# Reshaping a minibinder against a phage envelope protein

The target was a phage envelope protein from Bacillales.

Target sequence: MLNEQAILQVVTSEENAGDFPKVIQGFKELGVTKYQFLVQRGVYVFWDEEENMVEATLNGVPMPVSTEISAEKLRVAIKEAQAGRIDFEQFVTLAGLAGIGLWEADLAAMKVTYIDNAGNDLVIEPIPSI

Starting binder: MSLLDEFDEFELLLFRWGVGAYMLFQFIINVQIENTPKNSPRYKRLVKEKEYAREMMKKMYEIYEKEQ

Modelled complex:
């Protein structure tokens, strides 16, 4: 059942340490169907298909969100992350500078969408075809 | 034969979900590291896994760009 304690247990359990696929499976077993990172608040939130929501406040990294929107700045940040040149905090900083209020991952569709504070999609990150 | 056939489940998860999944991975592993005593074998393993994931993201996207 989706609740904050259950999410924290999945993230912090010894058996899941260093095993990201097991963490993802744990989220799915709790009924998680999507997750979002809220840039200004610096937190991840997890949703089930019944629209119940749980906030995970595990050492968040809140960052300001620019009123100036730039998909180009976000694409640069994505490229820097892909190249391994920036870490989580640096990526959140750059996303906020690009005007991103949140990004959302749909676990079923395997799709990530970056969204500004007005609710507009700026970039949909393509899932590589193999 | 796809070059990605050589990637394990973790590597494929990061590659297919892209930067959004990689960011979640980094958030989670940072929490796990912070909840683990320093200089323990688990701490060392988590730090190595974090670096391995970074190097693998770089390698996988270099391969992906060449295949385009």

Every structure and outcome here was computed, with nothing measured in an assay.

## 1. V19Y/E34T/R42Y

This mutant's predicted affinity for the target decreased, so the starting design remained the incumbent. At the beginning of the binder's second helix, Val19 had nestled against target Ile78, Ala81, Gln82, Phe91 and Glu125, with a backbone hydrogen bond to Glu125. Tyrosine kept only Gln82, suggesting the ring was too bulky. Binder Thr34 still hydrogen-bonded to target Asn59, while Tyr42 traded a salt bridge to target Glu14 for a hydrogen bond.

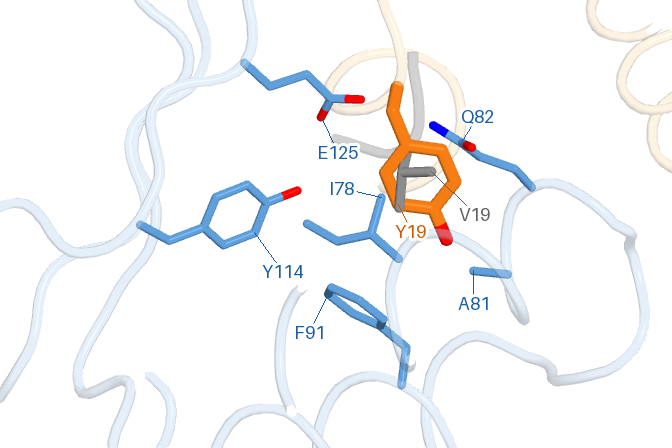
V19Y beside target Ile78, Ala81, Gln82 and Phe91, with the old side chain gray, the new one orange and target residues blue. Throughout, dashed lines are the polar contacts of just the one model drawn; the description keeps to bonds found in a majority of the models.

## 2. F10Q/L14I/G20M/F25L

Carrying these substitutions, the binder was predicted to attach less firmly, and they were dropped. In its first helix, positions 10 and 14 both let go of target Phe20, although Gln10 found a hydrogen bond to target Asp19. Binder Leu25 stayed on Phe20. Met20 reached target Phe91, Trp103, Val112 and Tyr114, but lacked glycine's backbone bonds to Tyr35 and Glu125. The added packing may not have repaid those losses.

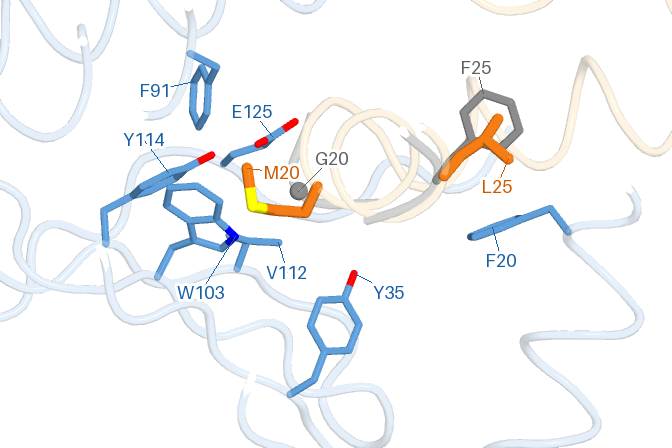
G20M and F25L with target Phe20, Tyr35, Trp103 and Glu125.

## 3. Y22E/Y61F/E65D

With this trio in place, the modelled binder plausibly bound worse, and the incumbent stayed. In its third helix, Glu65 had formed a salt bridge with target Lys79, which the shorter aspartate apparently could not reach. Binder Phe61 rested on target Gln82 as tyrosine had. Position 22 only grazed the target before and after.

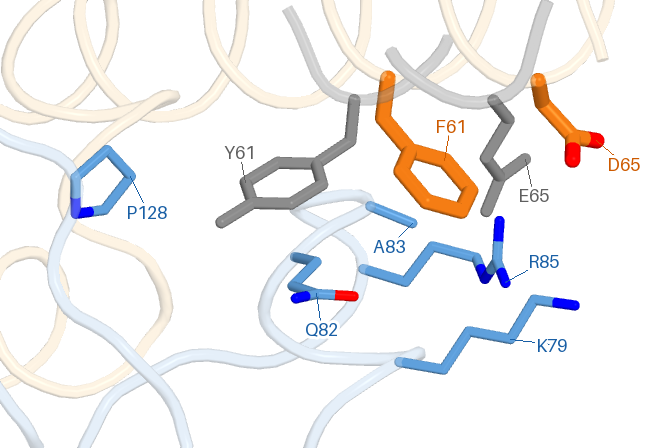
Y61F and E65D near target Lys79, Gln82 and Ala83.

## 4. R42K/Y61F/Y64K

Taking on these substitutions left predicted binding essentially unchanged, and none was kept. Binder Lys42 preserved the salt bridge to target Glu14, and Phe61 spread across target Lys79, Gln82 and Ala83. Lys64 gave up tyrosine's contact with target Pro128. Y61F was tolerated here, making it a less likely culprit in the previous mutant.

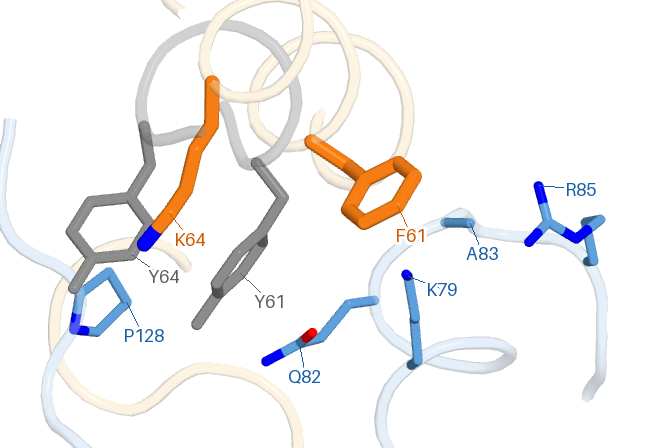
Y61F and Y64K with target Lys79, Gln82, Ala83 and Pro128.

## 5. E9K/V19I/R54H

This mutant was predicted to bind less avidly than the incumbent and was set aside. Isoleucine adds just one carbon to valine, yet binder Ile19 held only target Ala81 and Gln82, again suggesting a cramped site. Lys9 lost target Pro21, and His54 lost arginine's hydrogen bond to the backbone of target Gly84. Any of the three could have contributed.

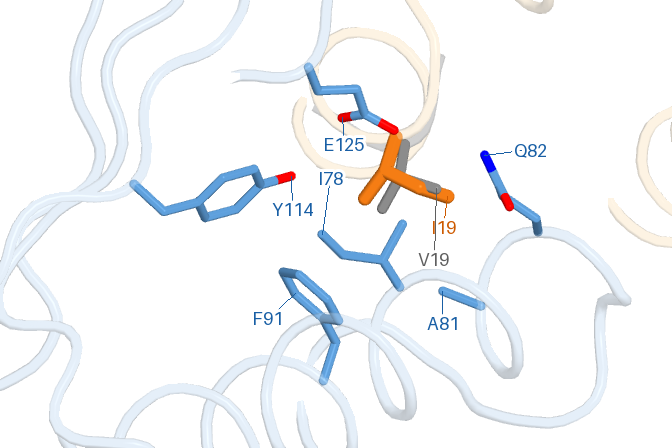
V19I among target Ile78, Ala81, Gln82, Phe91 and Glu125.

## 6. F10L/F27Y/E49H

The mutant's computed affinity was roughly maintained, so the incumbent stood. Binder Leu10 covered target Phe20 and Pro21 just as phenylalanine had. In the second helix, Tyr27 stayed against target Tyr44 and Phe88 and hydrogen-bonded to the backbone of Leu58. Binder His49 bonded to the backbone of target Gly18. These new bonds brought no net gain, perhaps because polar groups must shed water to form them.

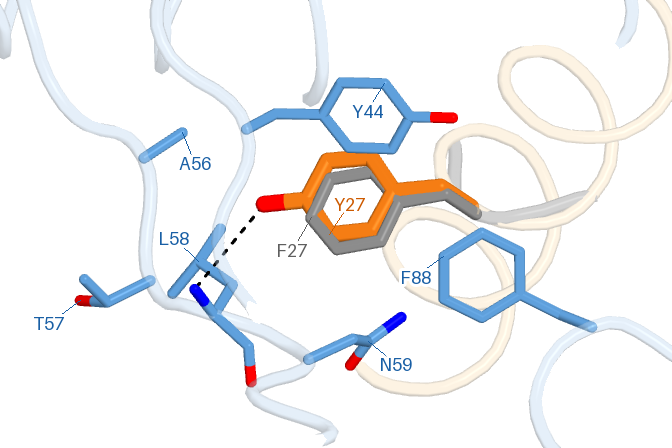
F27Y beside target Tyr44, Leu58, Asn59 and Phe88.

## 7. L13F/E34M/R54P

With these three, the binder was expected to attach more firmly, and it became the incumbent. In the first helix, Phe13 met the same target residues as leucine, Phe20, Pro21 and Ile24, and its broader ring may have covered that greasy patch better. Binder Met34 and Pro54 gave up hydrogen bonds but lay against target Asn59 and Gly84, respectively. No single substitution could be credited.

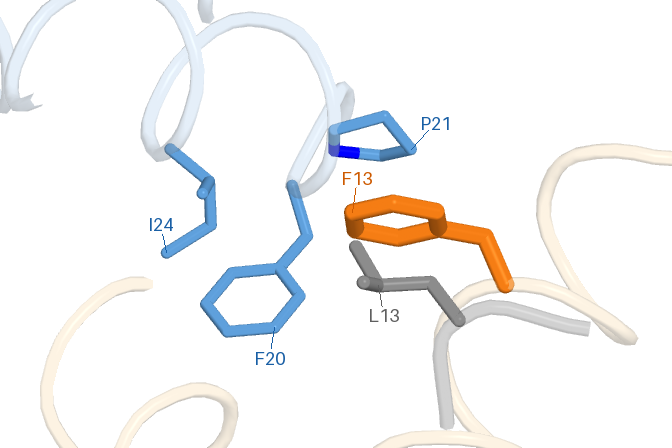
L13F against target Phe20, Pro21 and Ile24.

## 8. Q26I/Q32I/M34Y

With these substitutions in place, the prediction pointed to weaker binding, and they were discarded. Both glutamines in the binder's second helix had gripped target backbone: Gln26 at Phe88, and Gln32 at Val11, Asn16 and Gly18. Isoleucine's side chain cannot hydrogen-bond, and all those links vanished, a likely reason for the decline. Binder Tyr34 also only brushed target Asn59.

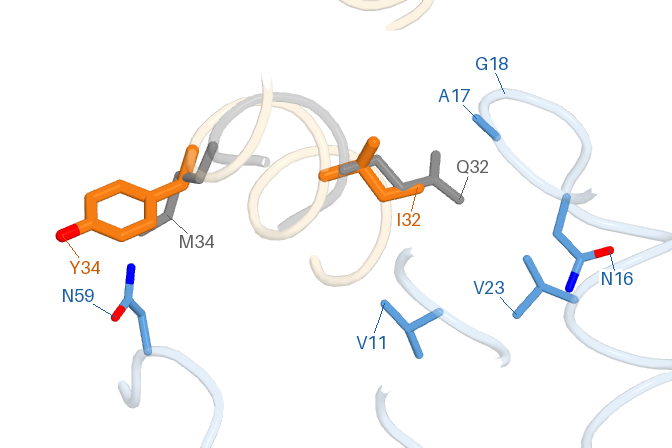
Q32I and M34Y near target Val11, Asn16, Gly18 and Asn59.

## 9. V19K/G20Y/Y64Q

Adopting this set produced a large predicted loss of binding, leaving the incumbent in place. The binder shifted on the target. Its Lys19 retained only target Gln82, Tyr20 lay on target Pro126 and Pro128, and both lost their backbone bonds to Glu125. Binder Gln64 made no steady contact. Two large side chains at the start of the second helix probably kept it from seating.

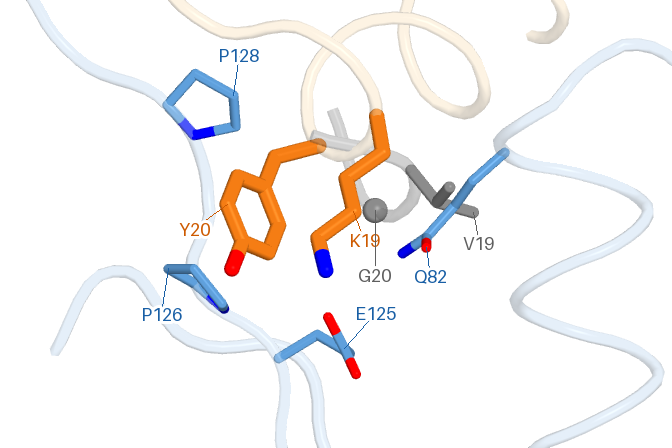
V19K and G20Y with target Gln82, Glu125, Pro126 and Pro128, the old binder laid onto the new pose.

## 10. R16Y/V31I/E49K

This mutant was predicted to bind about as well as the incumbent and was not carried forward. Binder Ile31 touched target Val11 and Leu58 as valine had, so this spot seemed to have room for an extra carbon. Tyr16 kept target Ile130 and added Pro128, though neighbouring binder Phe15 lost Ile130. Lys49 hydrogen-bonded to the backbone of target Gly18.

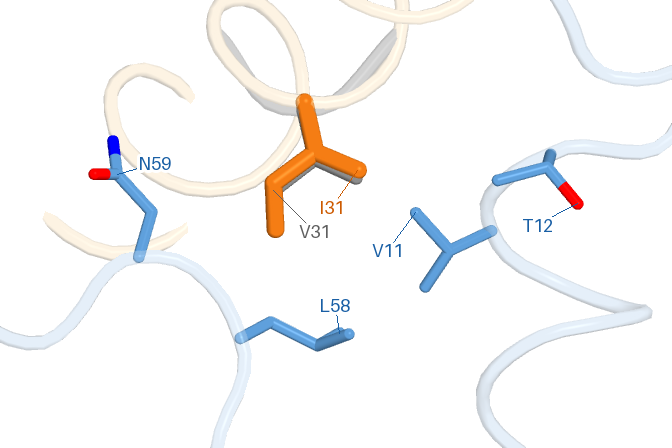
V31I beside target Val11, Thr12, Leu58 and Asn59.

## 11. L12M/A21L/M23R/F27Y

This mutant's predicted affinity fell sharply, and it was rejected. No reliable pose emerged, leaving only the old contacts as clues. Binder Met23 had lain against target Phe88 and Phe91, where burying arginine's charge could be costly. Leucine might have crowded target Phe20 and Tyr35, which binder Ala21 had just skimmed. Binder Leu12 had touched target Ile130, and F27Y had been tolerated earlier.

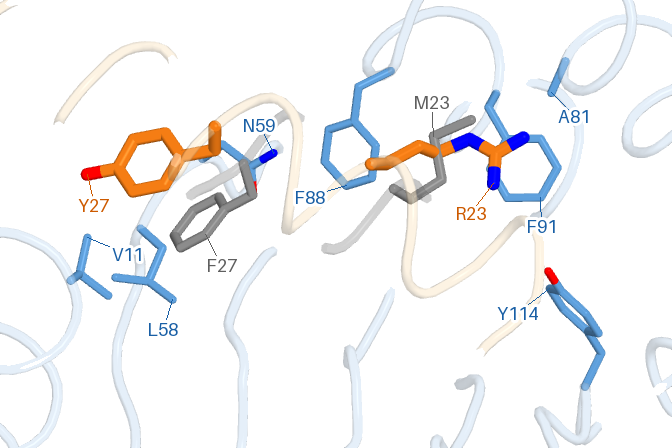
M23R and F27Y with target Leu58, Asn59, Phe88 and Phe91.

## 12. F27M/Q32L/P54H

Carrying these changes, the binder was predicted to attach far less firmly, and the incumbent held. Its Met27 kept all of phenylalanine's partners and added target Gly60, while His54 stayed on target Gly84. The clearest loss was at binder position 32, where leucine touched target Thr12 and Ala17 but could not replace glutamine's bonds to the backbone. Both mutants lacking Gln32 had now fallen behind.

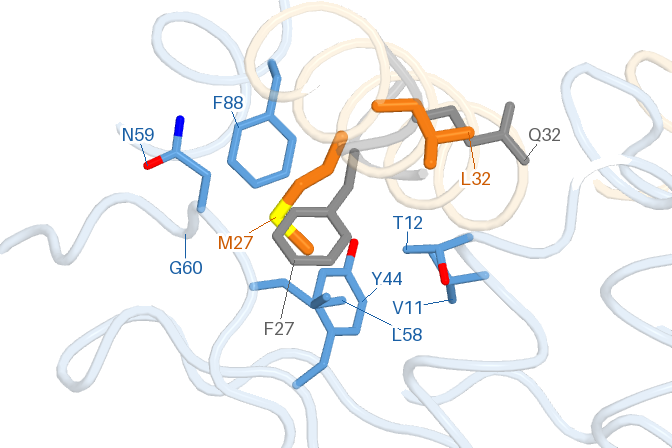
F27M and Q32L near target Val11, Thr12, Tyr44, Leu58 and Phe88.

## 13. F10E/V19A/G20A

With these in place, the modelled binder plausibly bound better, and it took over as incumbent. Its Ala19 touched fewer residues than valine, but kept target Ile78 and the backbone bond to Glu125 while adding one to Gln82. Binder Ala20 reached target Val112 and stayed bonded to Glu125. Small, helix-friendly side chains may have let this end settle in. Binder Glu10 left target Phe20 and sat near the like-charged Asp19, so it was perhaps just a passenger.

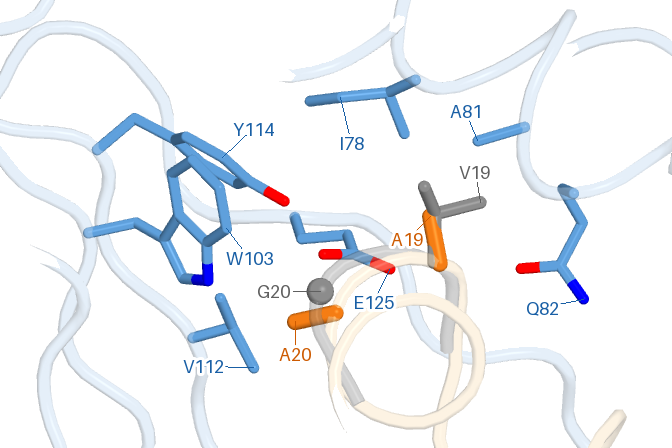
V19A and G20A among target Ile78, Gln82, Val112 and Glu125.

## 14. W17Q/F27S/P54A

Taking on this trio improved predicted binding, and all three were kept. Binder Gln17 lost tryptophan's contact with target Met110, Ser27 held target Tyr44 and Leu58 but not Asn59 or Phe88, and Ala54 hardly met target Gly84. Those contacts did not explain the gain. Removing a proline may have steadied the third helix, whose Glu65 regained its salt bridge to target Lys79. Binder Arg16 also formed a backbone bond with target Ser129.

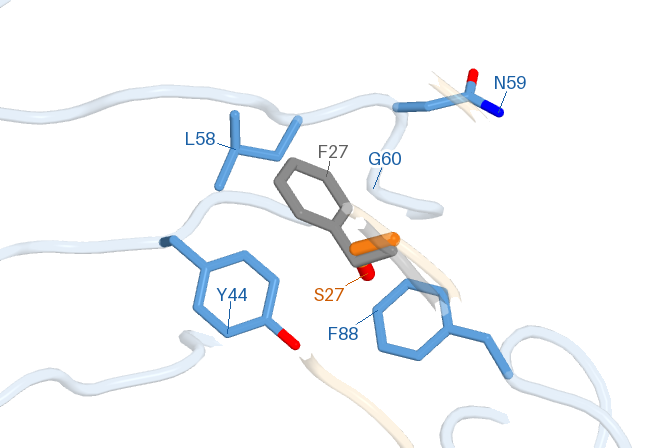
F27S with target Tyr44, Leu58, Asn59 and Phe88.

## 15. Q17T/L24N/Q26I/R42K

This mutant was expected to bind far less avidly than the incumbent, and was dropped. Binder Leu24 had sat among target Phe20, Tyr35 and Tyr44. In a shifted pose, asparagine hydrogen-bonded to Tyr35, Tyr44 and Trp103 but lost Phe20, suggesting that these aromatic surroundings preferred a nonpolar partner. Binder Ile26 again forfeited the bond to target Phe88. Lys42 paired with target Glu14, and Thr17 remained peripheral.

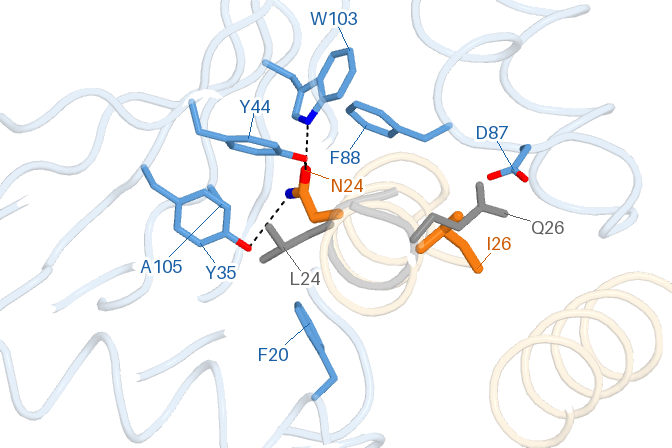
L24N and Q26I with target Phe20, Tyr35, Tyr44, Phe88 and Trp103.

## 16. L14E/G18A/K58H

Computed affinity dropped steeply for this mutant, so the incumbent remained. No trustworthy pose was found. Binder Leu14 had rested on target Phe20, an unpromising neighbour for glutamate's charge. Gly18, linking the binder's first two helices, may have allowed a turn that alanine resisted. Binder Lys58 had only skimmed target Ala83 and Gly84.

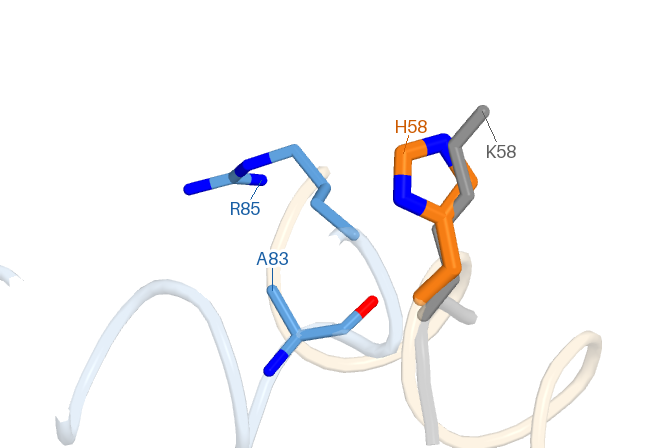
K58H near target Ala83 and Arg85.

## 17. E10Y/A19V/L24Y/E49L

Bearing these four, the binder was predicted to attach much less firmly, and none was retained. Again the pose was uncertain. Tyrosine may have overfilled the space that binder Leu24 occupied among target Phe20, Tyr35 and Tyr44. Valine restored bulk at binder position 19, though earlier incumbents had accommodated it. Binder Glu10 and Glu49 had contributed little, lying near target Asp19 and Gly18.

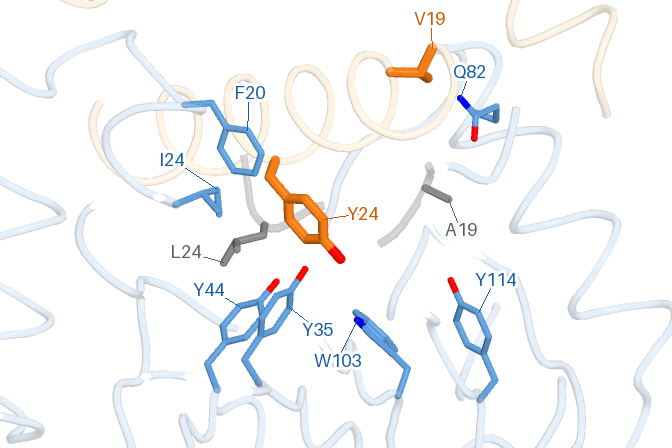
L24Y and A19V with target Phe20, Tyr35, Tyr44 and Gln82, the mutant laid onto the earlier design's pose.

## 18. E10Y/Y22F/N35S

With this set in place, modelled binding looked about the same, and the incumbent stayed. Binder Tyr10 removed the like-charge pairing with target Asp19 and touched Pro21, to no net benefit. E10Y alone was therefore unlikely to explain the previous collapse. Binder positions 22 and 35 stayed at the fringe, near target Ala81 and Thr12, respectively.

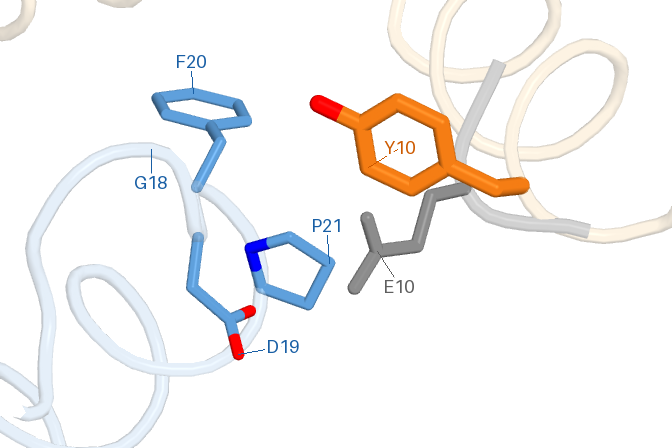
E10Y beside target Asp19, Phe20 and Pro21.

## 19. A21G/F25Y/I63A/Y64W

Adopting these substitutions improved predicted binding, and the mutant became the incumbent. Binder Trp64 lay on target Pro128, whereas tyrosine had touched Ile130; a broad aromatic face often suits a proline ring. Binder Tyr25 stayed on target Phe20, Gly21 eased away from it, and position 63 made no steady contact either way. Elsewhere, binder Leu4, Phe13 and Phe15 regained target Ile130, Ile24 and Pro128, respectively. The gain could not be assigned to one substitution.

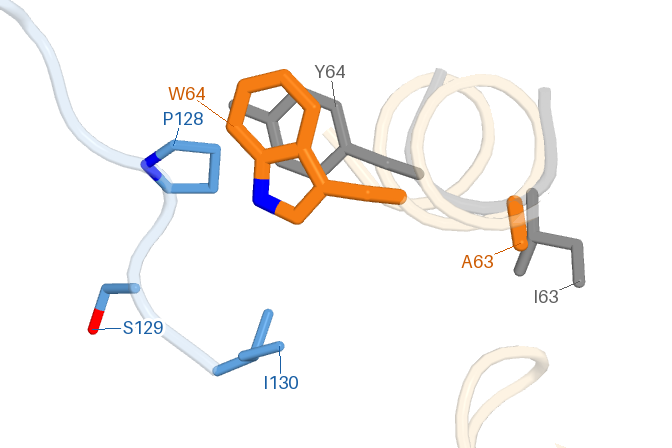
Y64W and I63A near target Pro128, Ser129 and Ile130.

## What this target wants from a binder

The last incumbent was the best design overall, with a confidently modelled interface and far better predicted binding than the start. It combined L13F/E34M, F10E/V19A/G20A, W17Q/F27S/P54A and A21G/F25Y/I63A/Y64W.

Final binder: MSLLDEFDEEELFLFRQGAAGYMLYQSIINVQIMNTPKNSPRYKRLVKEKEYAAEMMKKMYEAWEKEQ

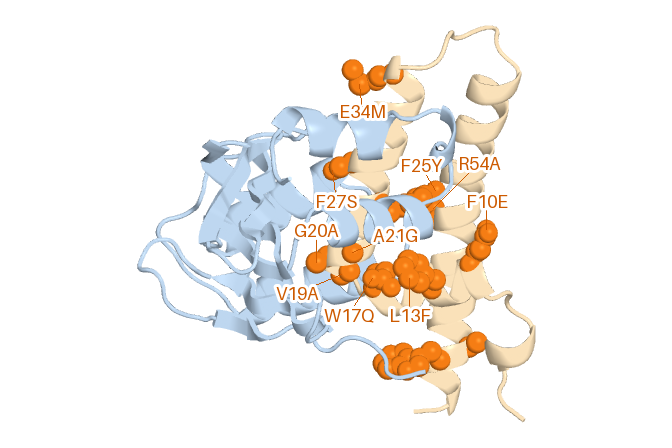
The final complex, with the target pale blue, the binder pale orange and side chains that differ from the start as orange spheres.

The predictions favored a largely nonpolar interface built around the binder's second helix. Binder Phe13, Leu14, Leu24, Tyr25 and Ile28 surrounded target Phe20, Met23 lay on target Phe88 and Phe91, and Val31 met target Val11 and Leu58. Aromatic rings at binder positions 15 and 64 covered target Pro128.

They also favored small residues at binder positions 19 to 21, where the backbone of Ala19 and Ala20 bonded to target Glu125. Glutamine suited binder positions 26 and 32, hydrogen-bonding to target backbone. Binder Arg42 and Glu65 supplied salt bridges to target Glu14 and Lys79, while positions 10 and 27 accepted quite different side chains.

Since substitutions always came in groups, the warnings are inferences. The predictions argued against bulk at binder positions 19 to 21, charge at 14 or 23, asparagine or tyrosine in place of Leu24, and greasy replacements for Gln26 or Gln32.